The target was hydrogenase maturation factor HypA from an unclassified Candidatus Margulisiibacteriota bacterium.

Target sequence: MLINESTVMHEMSIAQNIMDLCLEEGKKAKAEKIIKINIRIGRLTGIVSDSLTFCFDIMKEGTIADNAEMMIITNPVRLRCKKCETEYVVDDLPWMCANCDSLRYSIISGNEFYIESIELE

Starting minibinder sequence: QRYADAEARVRRSDDGLSFHLDVRDPEDGRRYRLWFYPRLGLERSLEREDLPPVVRAVVRAILAQ

Predicted structure:
Amino acid sequence: MLINESTVMHEMSIAQNIMDLCLEEGKKAKAEKIIKINIRIGRLTGIVSDSLTFCFDIMKEGTIADNAEMMIITNPVRLRCKKCETEYVVDDLPWMCANCDSLRYSIISGNEFYIESIELE
Amino acid sequence: QRYADAEARVRRSDDGLSFHLDVRDPEDGRRYRLWFYPRLGLERSLEREDLPPVVRAVVRAILAQ
């Protein structure tokens, strides 16, 4: 049975995954320090940025990430209208095409989570 | 343009999804070692004001390929 892996993680497990990737990339580069980690999180993930940062700050102690700054950017929900192909950003329901008022859309972004960059020393 | 003169080493990961940059600023010799993921992340990094200008120039050069 396939499970949508992006929808069942909570902030502590997510922070651990971030830490593991950052430490692995630091090891590959023979880095002495991780300086900055830039994270992109879609609004539809439901991830609470402050909780994620809190968990990461606890986990980084005693590692090469001990002084790393984690920067989180929340990506908005971006849709493409199925009727007129207009791409638009939404905040609140109802999600309606900005051009033609259609309620039919495909989601371009808003469900993603990824580490965009890591700065090493 | 000074940023185009940066000494840079760029390596893609084996799966092609991540980019390792080792960039030296010709002005002060400062070294920046960065990992980026994925290509969209490289593109979006240009929106950030915290990206050093020399690194920004290298990212633009990668995306132009």
């Amino acid at each position: 049975m396939l499970i949508n892996e992006s929808t069942v993680m909570h902030e502590m497990s997510i922070a651990q995954n971030i830490m593991d990737l950052c430490l692995e990339e630091g090891k590959k580069a023979k880095a002495e320090k991780i300086i900055k980690i830039n994270i992109r999180i879609g609004r539809l993930t439901g991830i609470v940025s402050d909780s994620l940062t809190f968990c990461f700050d606890i986990m980084k102690e005693g590692t090469i990430a001990d002084n790393a700054e984690m920067m989180i950017i929340t990506n908005p929900v971006r849709l493409r209208c199925k009727k007129c192909e207009t791409e638009y950003v939404v905040d609140d329901l109802p999600w309606m095409c900005a051009n033609c008022d259609s309620l039919r859309y495909s989601i371009i972004s808003g469900n993603e989570f990824y580490i965009e960059s890591i700065e090493l020393e | 343009q000074r940023y185009a003169d940066a000494e840079a080493r760029v390596r893609r990961s084996d799966d092609g999804l991540s980019f390792h940059l080792d960039v030296r600023d010709p002005e002060d010799g400062r070294r920046y070692r960065l990992w980026f993921y994925p290509r969209l992340g490289l593109e979006r990094s240009l929106e950030r004001e915290d990206l050093p200008p020399v690194v920004r120039a290298v990212v633009r050069a990668i995306l132009a390929q």

All structures and binding outcomes described here came from computation, not from experiment.

The first mutant, p.Leu34Tyr, was predicted to diminish binding greatly. Leu34, in the binder's third strand, had rested against target Glu119. With the larger aromatic side chain, no reliable complex was obtained, so the cause could not be traced.

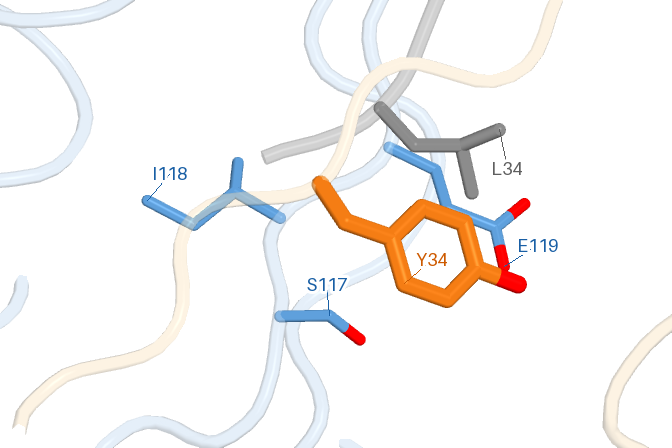
The p.Leu34Tyr site with target Ser117, Ile118 and Glu119 (old side chain gray, new side chain orange, target residues blue). Dashes in these pictures mark polar contacts in a single prediction; some don't hold up in repeat predictions, and the text doesn't count them.

For p.Trp35Ile + p.Ser45Tyr, predicted binding was much weaker, with no dependable placement on the target. Trp35, also in the third strand, had lain against target Leu21, Glu25, Ile115, Ser117 and Ile118, hydrogen bonding to Glu25 and pairing backbones with Ile118. Ser45, in the binder's first helix, had only grazed target Glu116. Isoleucine lacks the indole's broad face and hydrogen bond donor, a plausible cost, but neither mutation was tested alone.

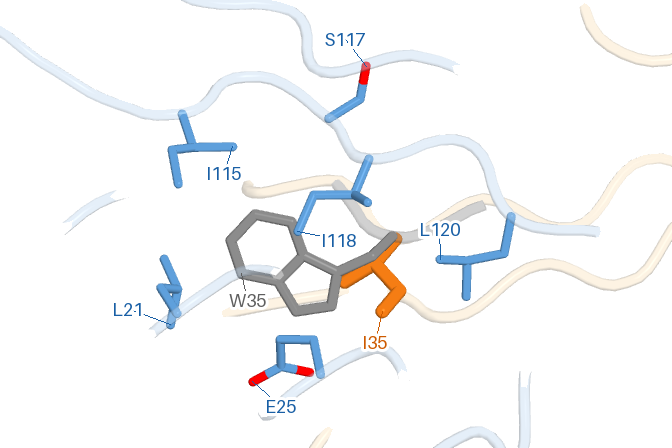
The p.Trp35Ile site with target Leu21, Glu25, Ile115, Ser117, Ile118 and Leu120.

Predicted binding was sharply reduced by p.Ser45Lys. Although lysine could in principle complement nearby target Glu116, no credible complex formed. The slight contact made by serine did not explain so large an effect.

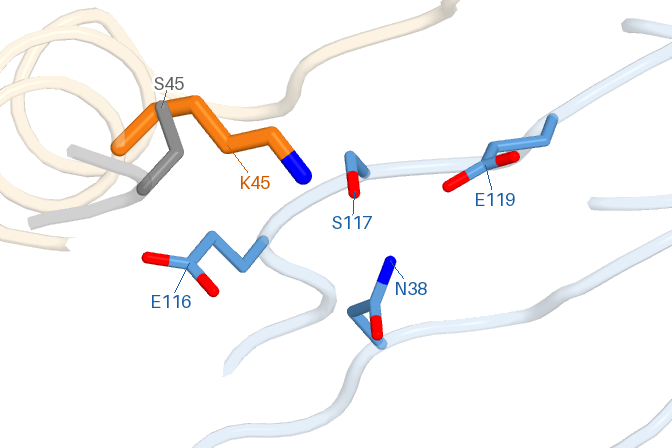
The p.Ser45Lys site with target Asn38, Glu116, Ser117 and Glu119.

The modelled interaction became far weaker with p.Tyr37Arg + p.Arg48Gly, and the binding mode was unresolved. Both positions lay in binder loops. Tyr37 had leaned on target Tyr114 and paired backbones with Glu116. Arg48 had contacted target Asn38 and Ile73, hydrogen bonded to Asn38 and Ser117, and formed a salt bridge with Glu116. Glycine could supply none of these side-chain interactions, though its share of the loss was unknown.

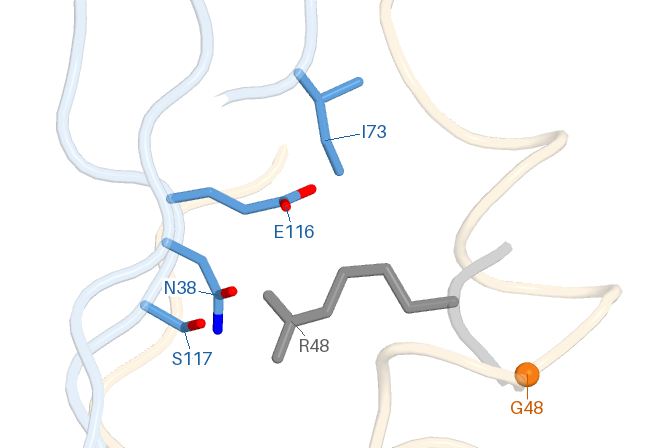
The p.Arg48Gly site with target Asn38, Ile73, Glu116 and Ser117.

With p.Leu34Tyr + p.Arg44Glu, predicted binding was improved, and this mutant became the parent. Tyr34 lay against target Glu119, as leucine had. In the first helix, Glu44 kept the backbone hydrogen bond to target Arg40 while ending a close approach of positive charges. Binder Arg39 gained contact with target Tyr114, and binder Ser45 a hydrogen bond to target Glu116. Meanwhile, binder Pro38, Glu47 and Arg48 lost their links to target Tyr114, Arg40 and Ile73, respectively. Because Tyr34 alone had fared poorly, Glu44 evidently helped in this background, although charge relief was not established as the reason.

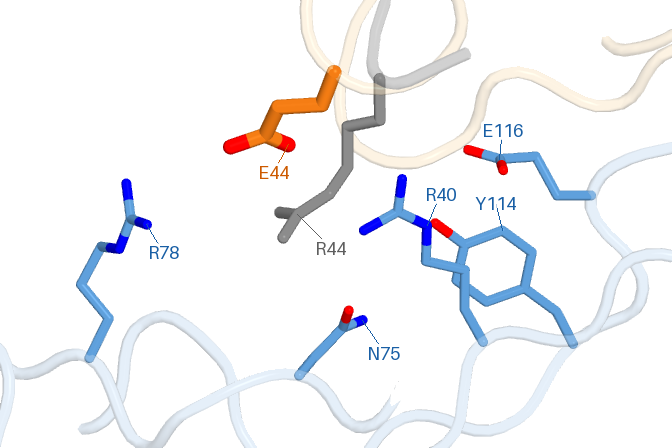
The p.Arg44Glu site with target Arg40, Asn75, Arg78, Tyr114 and Glu116.

The mutation p.Gly41Ala was expected to reduce affinity severely and yielded no convincing complex. Gly41, in the first helix, had made no consistent target contact, so the added methyl group may have disturbed the binder's own packing or backbone geometry.

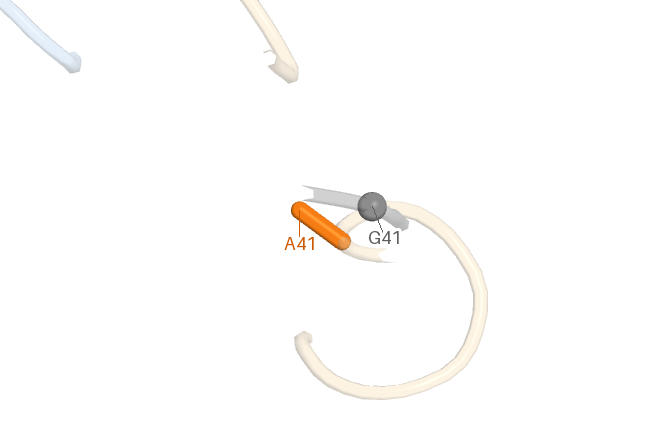
The p.Gly41Ala site, with no target residue near enough to be drawn.

For p.Tyr37Ser + p.Glu43Arg, predicted binding was weaker. Ser37 preserved the backbone pairing with target Glu116 but lacked the ring that had met target Tyr114. Position 43, in the first helix, had no stable target contact with either side chain.

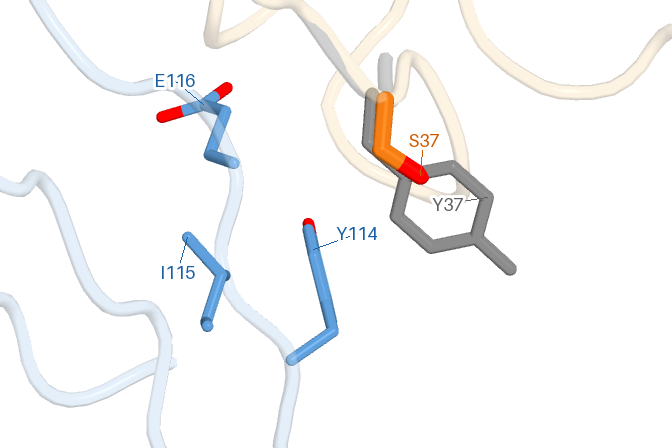
The p.Tyr37Ser site with target Tyr114, Ile115 and Glu116.

On its own, p.Tyr37Ser greatly reduced predicted binding, leaving no trustworthy complex. The ring's contact with target Tyr114 may have mattered in this parent, where Pro38 came next in the loop.

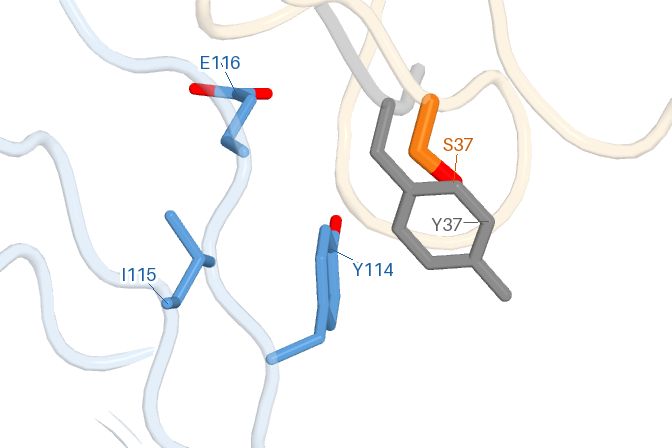
The p.Tyr37Ser variant overlaid on the parent's pose, with target Tyr114, Ile115 and Glu116.

The other component, p.Glu43Arg, was predicted to diminish binding, though less steeply. Neither residue engaged the target consistently, so contacts did not account for the effect of reversing this charge.

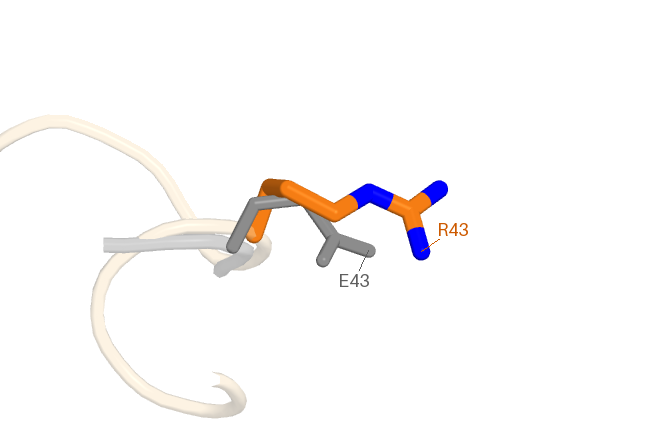
The p.Glu43Arg site, with no target residue near enough to be drawn.

The modelled interaction grew stronger with p.Tyr37Ser + p.Pro38Ser, which was carried forward as the parent. Ser37 retained its backbone pairing and added hydrogen bonds to the backbone of target Ile115 and Glu116. Binder Glu44 gained packing and a salt bridge with target Arg40, plus a hydrogen bond to Tyr114. Binder Trp35, Arg39 and Ser45 lost interactions with target Ser117, Tyr114 and Glu116, respectively. Position 38 had no persistent target contact before or after. Since Ser37 had done badly beside proline, removing that rigid ring perhaps let the loop bring the serine hydroxyl to the target's strand.

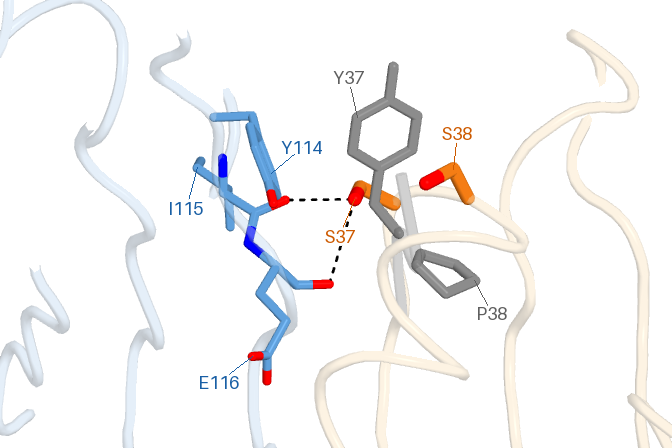
The p.Tyr37Ser + p.Pro38Ser sites with target Tyr114, Ile115 and Glu116.

Next, p.Glu44Lys was expected to enhance affinity, and this mutant replaced the parent. Lys44 kept the backbone hydrogen bond to target Arg40 and the packing against Arg40 and Glu116. It gave up the Arg40 salt bridge and the Tyr114 contacts, and traded a like-charge neighbour in Glu116 for one in Arg40. With opposite target charges flanking this position, and glutamate having helped earlier, no simple charge rule applied. The preference probably depended on the surrounding binder residues.

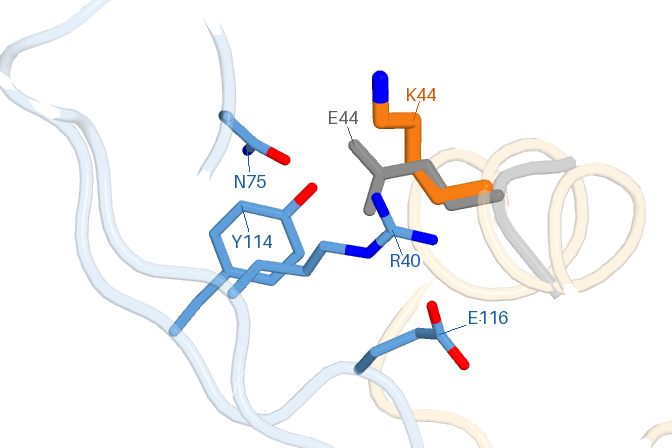
The p.Glu44Lys site with target Arg40, Asn75, Tyr114 and Glu116.

Predicted binding fell steeply with p.Ser45Lys + p.Glu47Asp. Lys45 lay against target Glu116, but the shorter Asp47 lacked the salt bridge that Glu47 made with target Arg40 in the current parent. Binder Lys44 also lost its hold on target Arg40 and Glu116, while binder His20 gained contact with target Glu25. Lys45 had already been unfavourable alone, so the shortened acid could not be singled out.

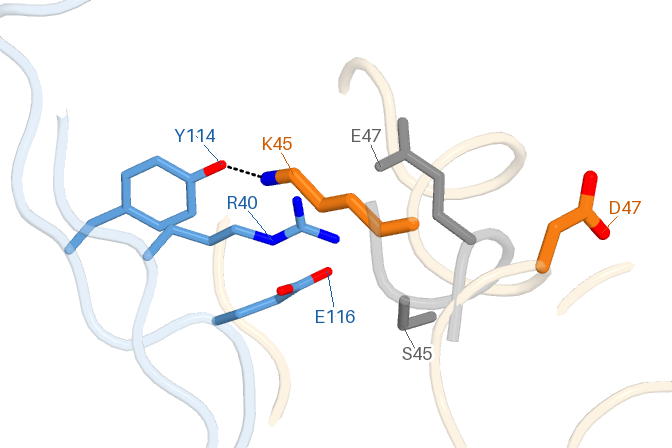
The p.Ser45Lys + p.Glu47Asp sites with target Arg40, Tyr114 and Glu116.

The mutant p.Arg33Lys + p.Lys44Glu had much weaker predicted binding. Arg33, in the third strand, had contacted target Ala29 and Leu120, hydrogen bonding to the backbone of Ala29 and pairing backbones with Leu120. Lys33 still touched Leu120 but paired with Ile118 as the binder shifted. New salt bridges joined binder Lys33, Glu44 and Arg30 to target Glu25, Arg78 and Glu119, respectively. These apparently did not compensate for binder Tyr34 leaving target Glu119 and binder Trp35 leaving target Leu21 and its Glu25 hydrogen bond.

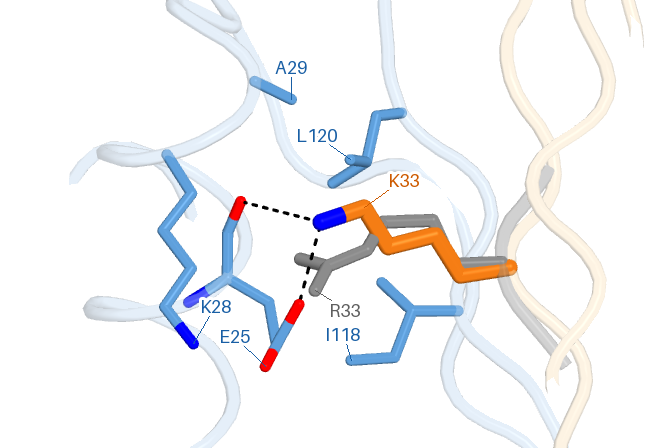
The p.Arg33Lys site, with the old binder overlaid on the new pose and target Glu25, Lys28, Ala29, Ile118 and Leu120.

Predicted binding was heavily reduced for p.Arg33Asn + p.Ser37Tyr, which had no reliable bound arrangement. Asparagine was probably too short to reach target Ala29, and tyrosine was unlikely to reproduce serine's hydrogen bonds to the target backbone. Their contributions were not separated.

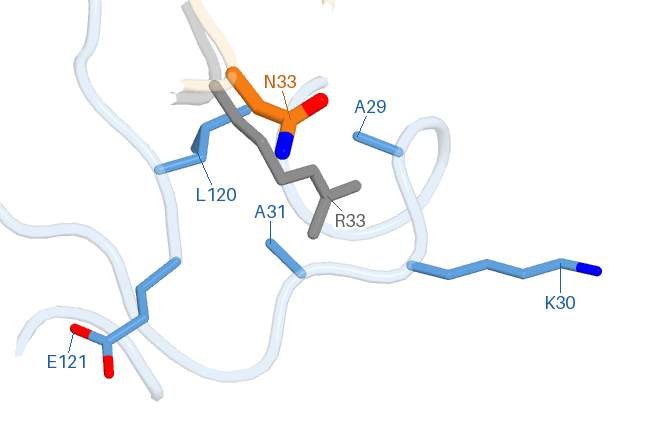
The p.Arg33Asn site, with the variant overlaid on the parent's pose and target Ala29, Lys30, Ala31, Leu120 and Glu121.

The mutation p.Phe36Asn was predicted to diminish binding drastically, and the mutant could not be placed with confidence. Phe36, in the third strand, had rested on target Ser117. A small polar residue may have provided too little packing there or supported the strand poorly.

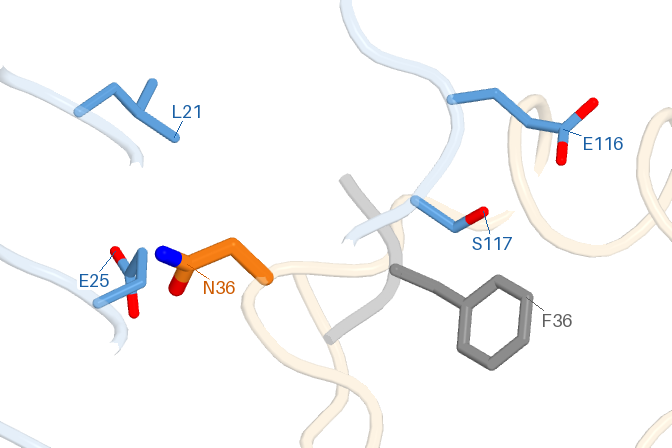
The p.Phe36Asn variant overlaid on the parent's pose, with target Leu21, Glu25, Glu116 and Ser117.

With p.Phe36Tyr, predicted binding was essentially unchanged, and the parent was retained. The ring still met target Ser117, suggesting that aromatic bulk was what this position needed. Binder Tyr34 gained a hydrogen bond to target Glu119, and binder Arg48 exchanged its hydrogen bond to target Ser117 for bonds to Asn38 and the Ile39 backbone, without net benefit.

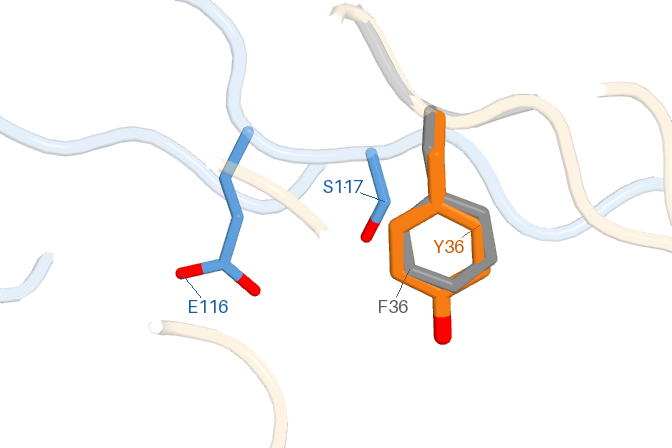
The p.Phe36Tyr site with target Glu116 and Ser117.

The modelled interaction became much weaker with p.Arg33Leu. Leucine touched target Leu120 but had no side-chain donor for the Ala29 backbone. As with Lys33, the binder shifted to pair this position with target Ile118, and the same Tyr34 and Trp35 contacts were lost. Arginine's long, hydrogen-bonding side chain therefore seemed to hold the strand in register.

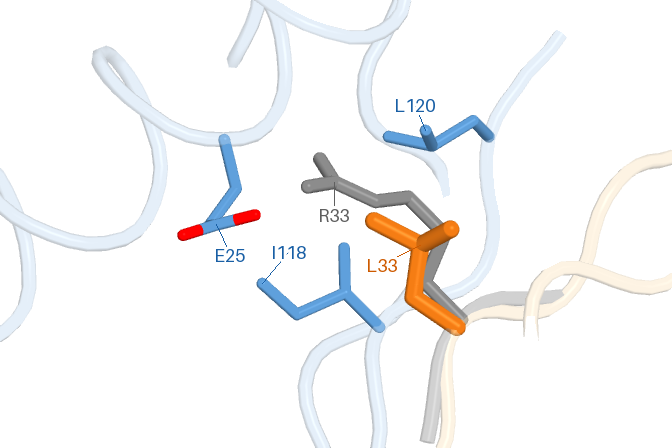
The p.Arg33Leu site, with the old binder overlaid on the new pose and target Glu25, Ile118 and Leu120.

The best design carried p.Leu34Tyr + p.Tyr37Ser + p.Pro38Ser + p.Arg44Lys relative to the start. Its predicted binding was far stronger, and its interface was modelled with confidence.

Final sequence: QRYADAEARVRRSDDGLSFHLDVRDPEDGRRYRYWFSSRLGLEKSLEREDLPPVVRAVVRAILAQ

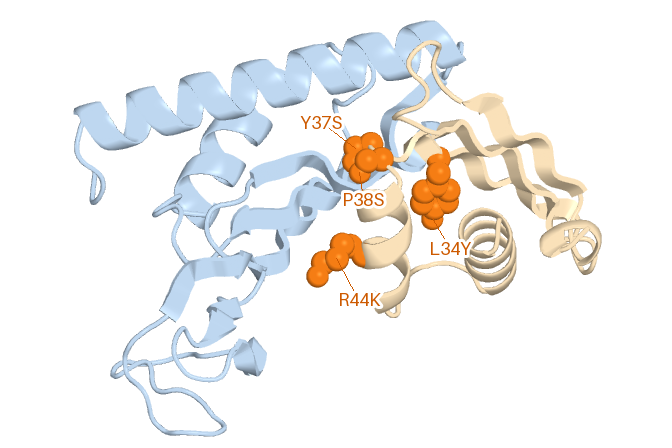
The final complex, with the target pale blue, the binder pale orange and side chains differing from the start as orange spheres.

Overall, the predictions favoured a binder strand paired with the target's Glu116 to Leu120 stretch. Along it, they favoured arginine at binder position 33 to reach target Ala29, tryptophan at 35 to cover target Leu21, Ile115 and Ile118 and bond to Glu25, and an aromatic ring at 36 against target Ser117. Binder Ser37 suited the target backbone when accompanied by Ser38, and Tyr34 was accommodated once position 44 had changed. Beside the strand, the best model placed binder Lys44 against target Arg40 and Glu116, with salt bridges from binder Glu47, Arg48 and Asp50 to target Arg40, Glu116 and Lys36, respectively. The predictions disfavoured replacing binder Arg33 or Gly41, and introducing Asn36, Arg43 or Lys45. They also argued against adding salt bridges at the expense of strand register, and against judging a mutation apart from its neighbours.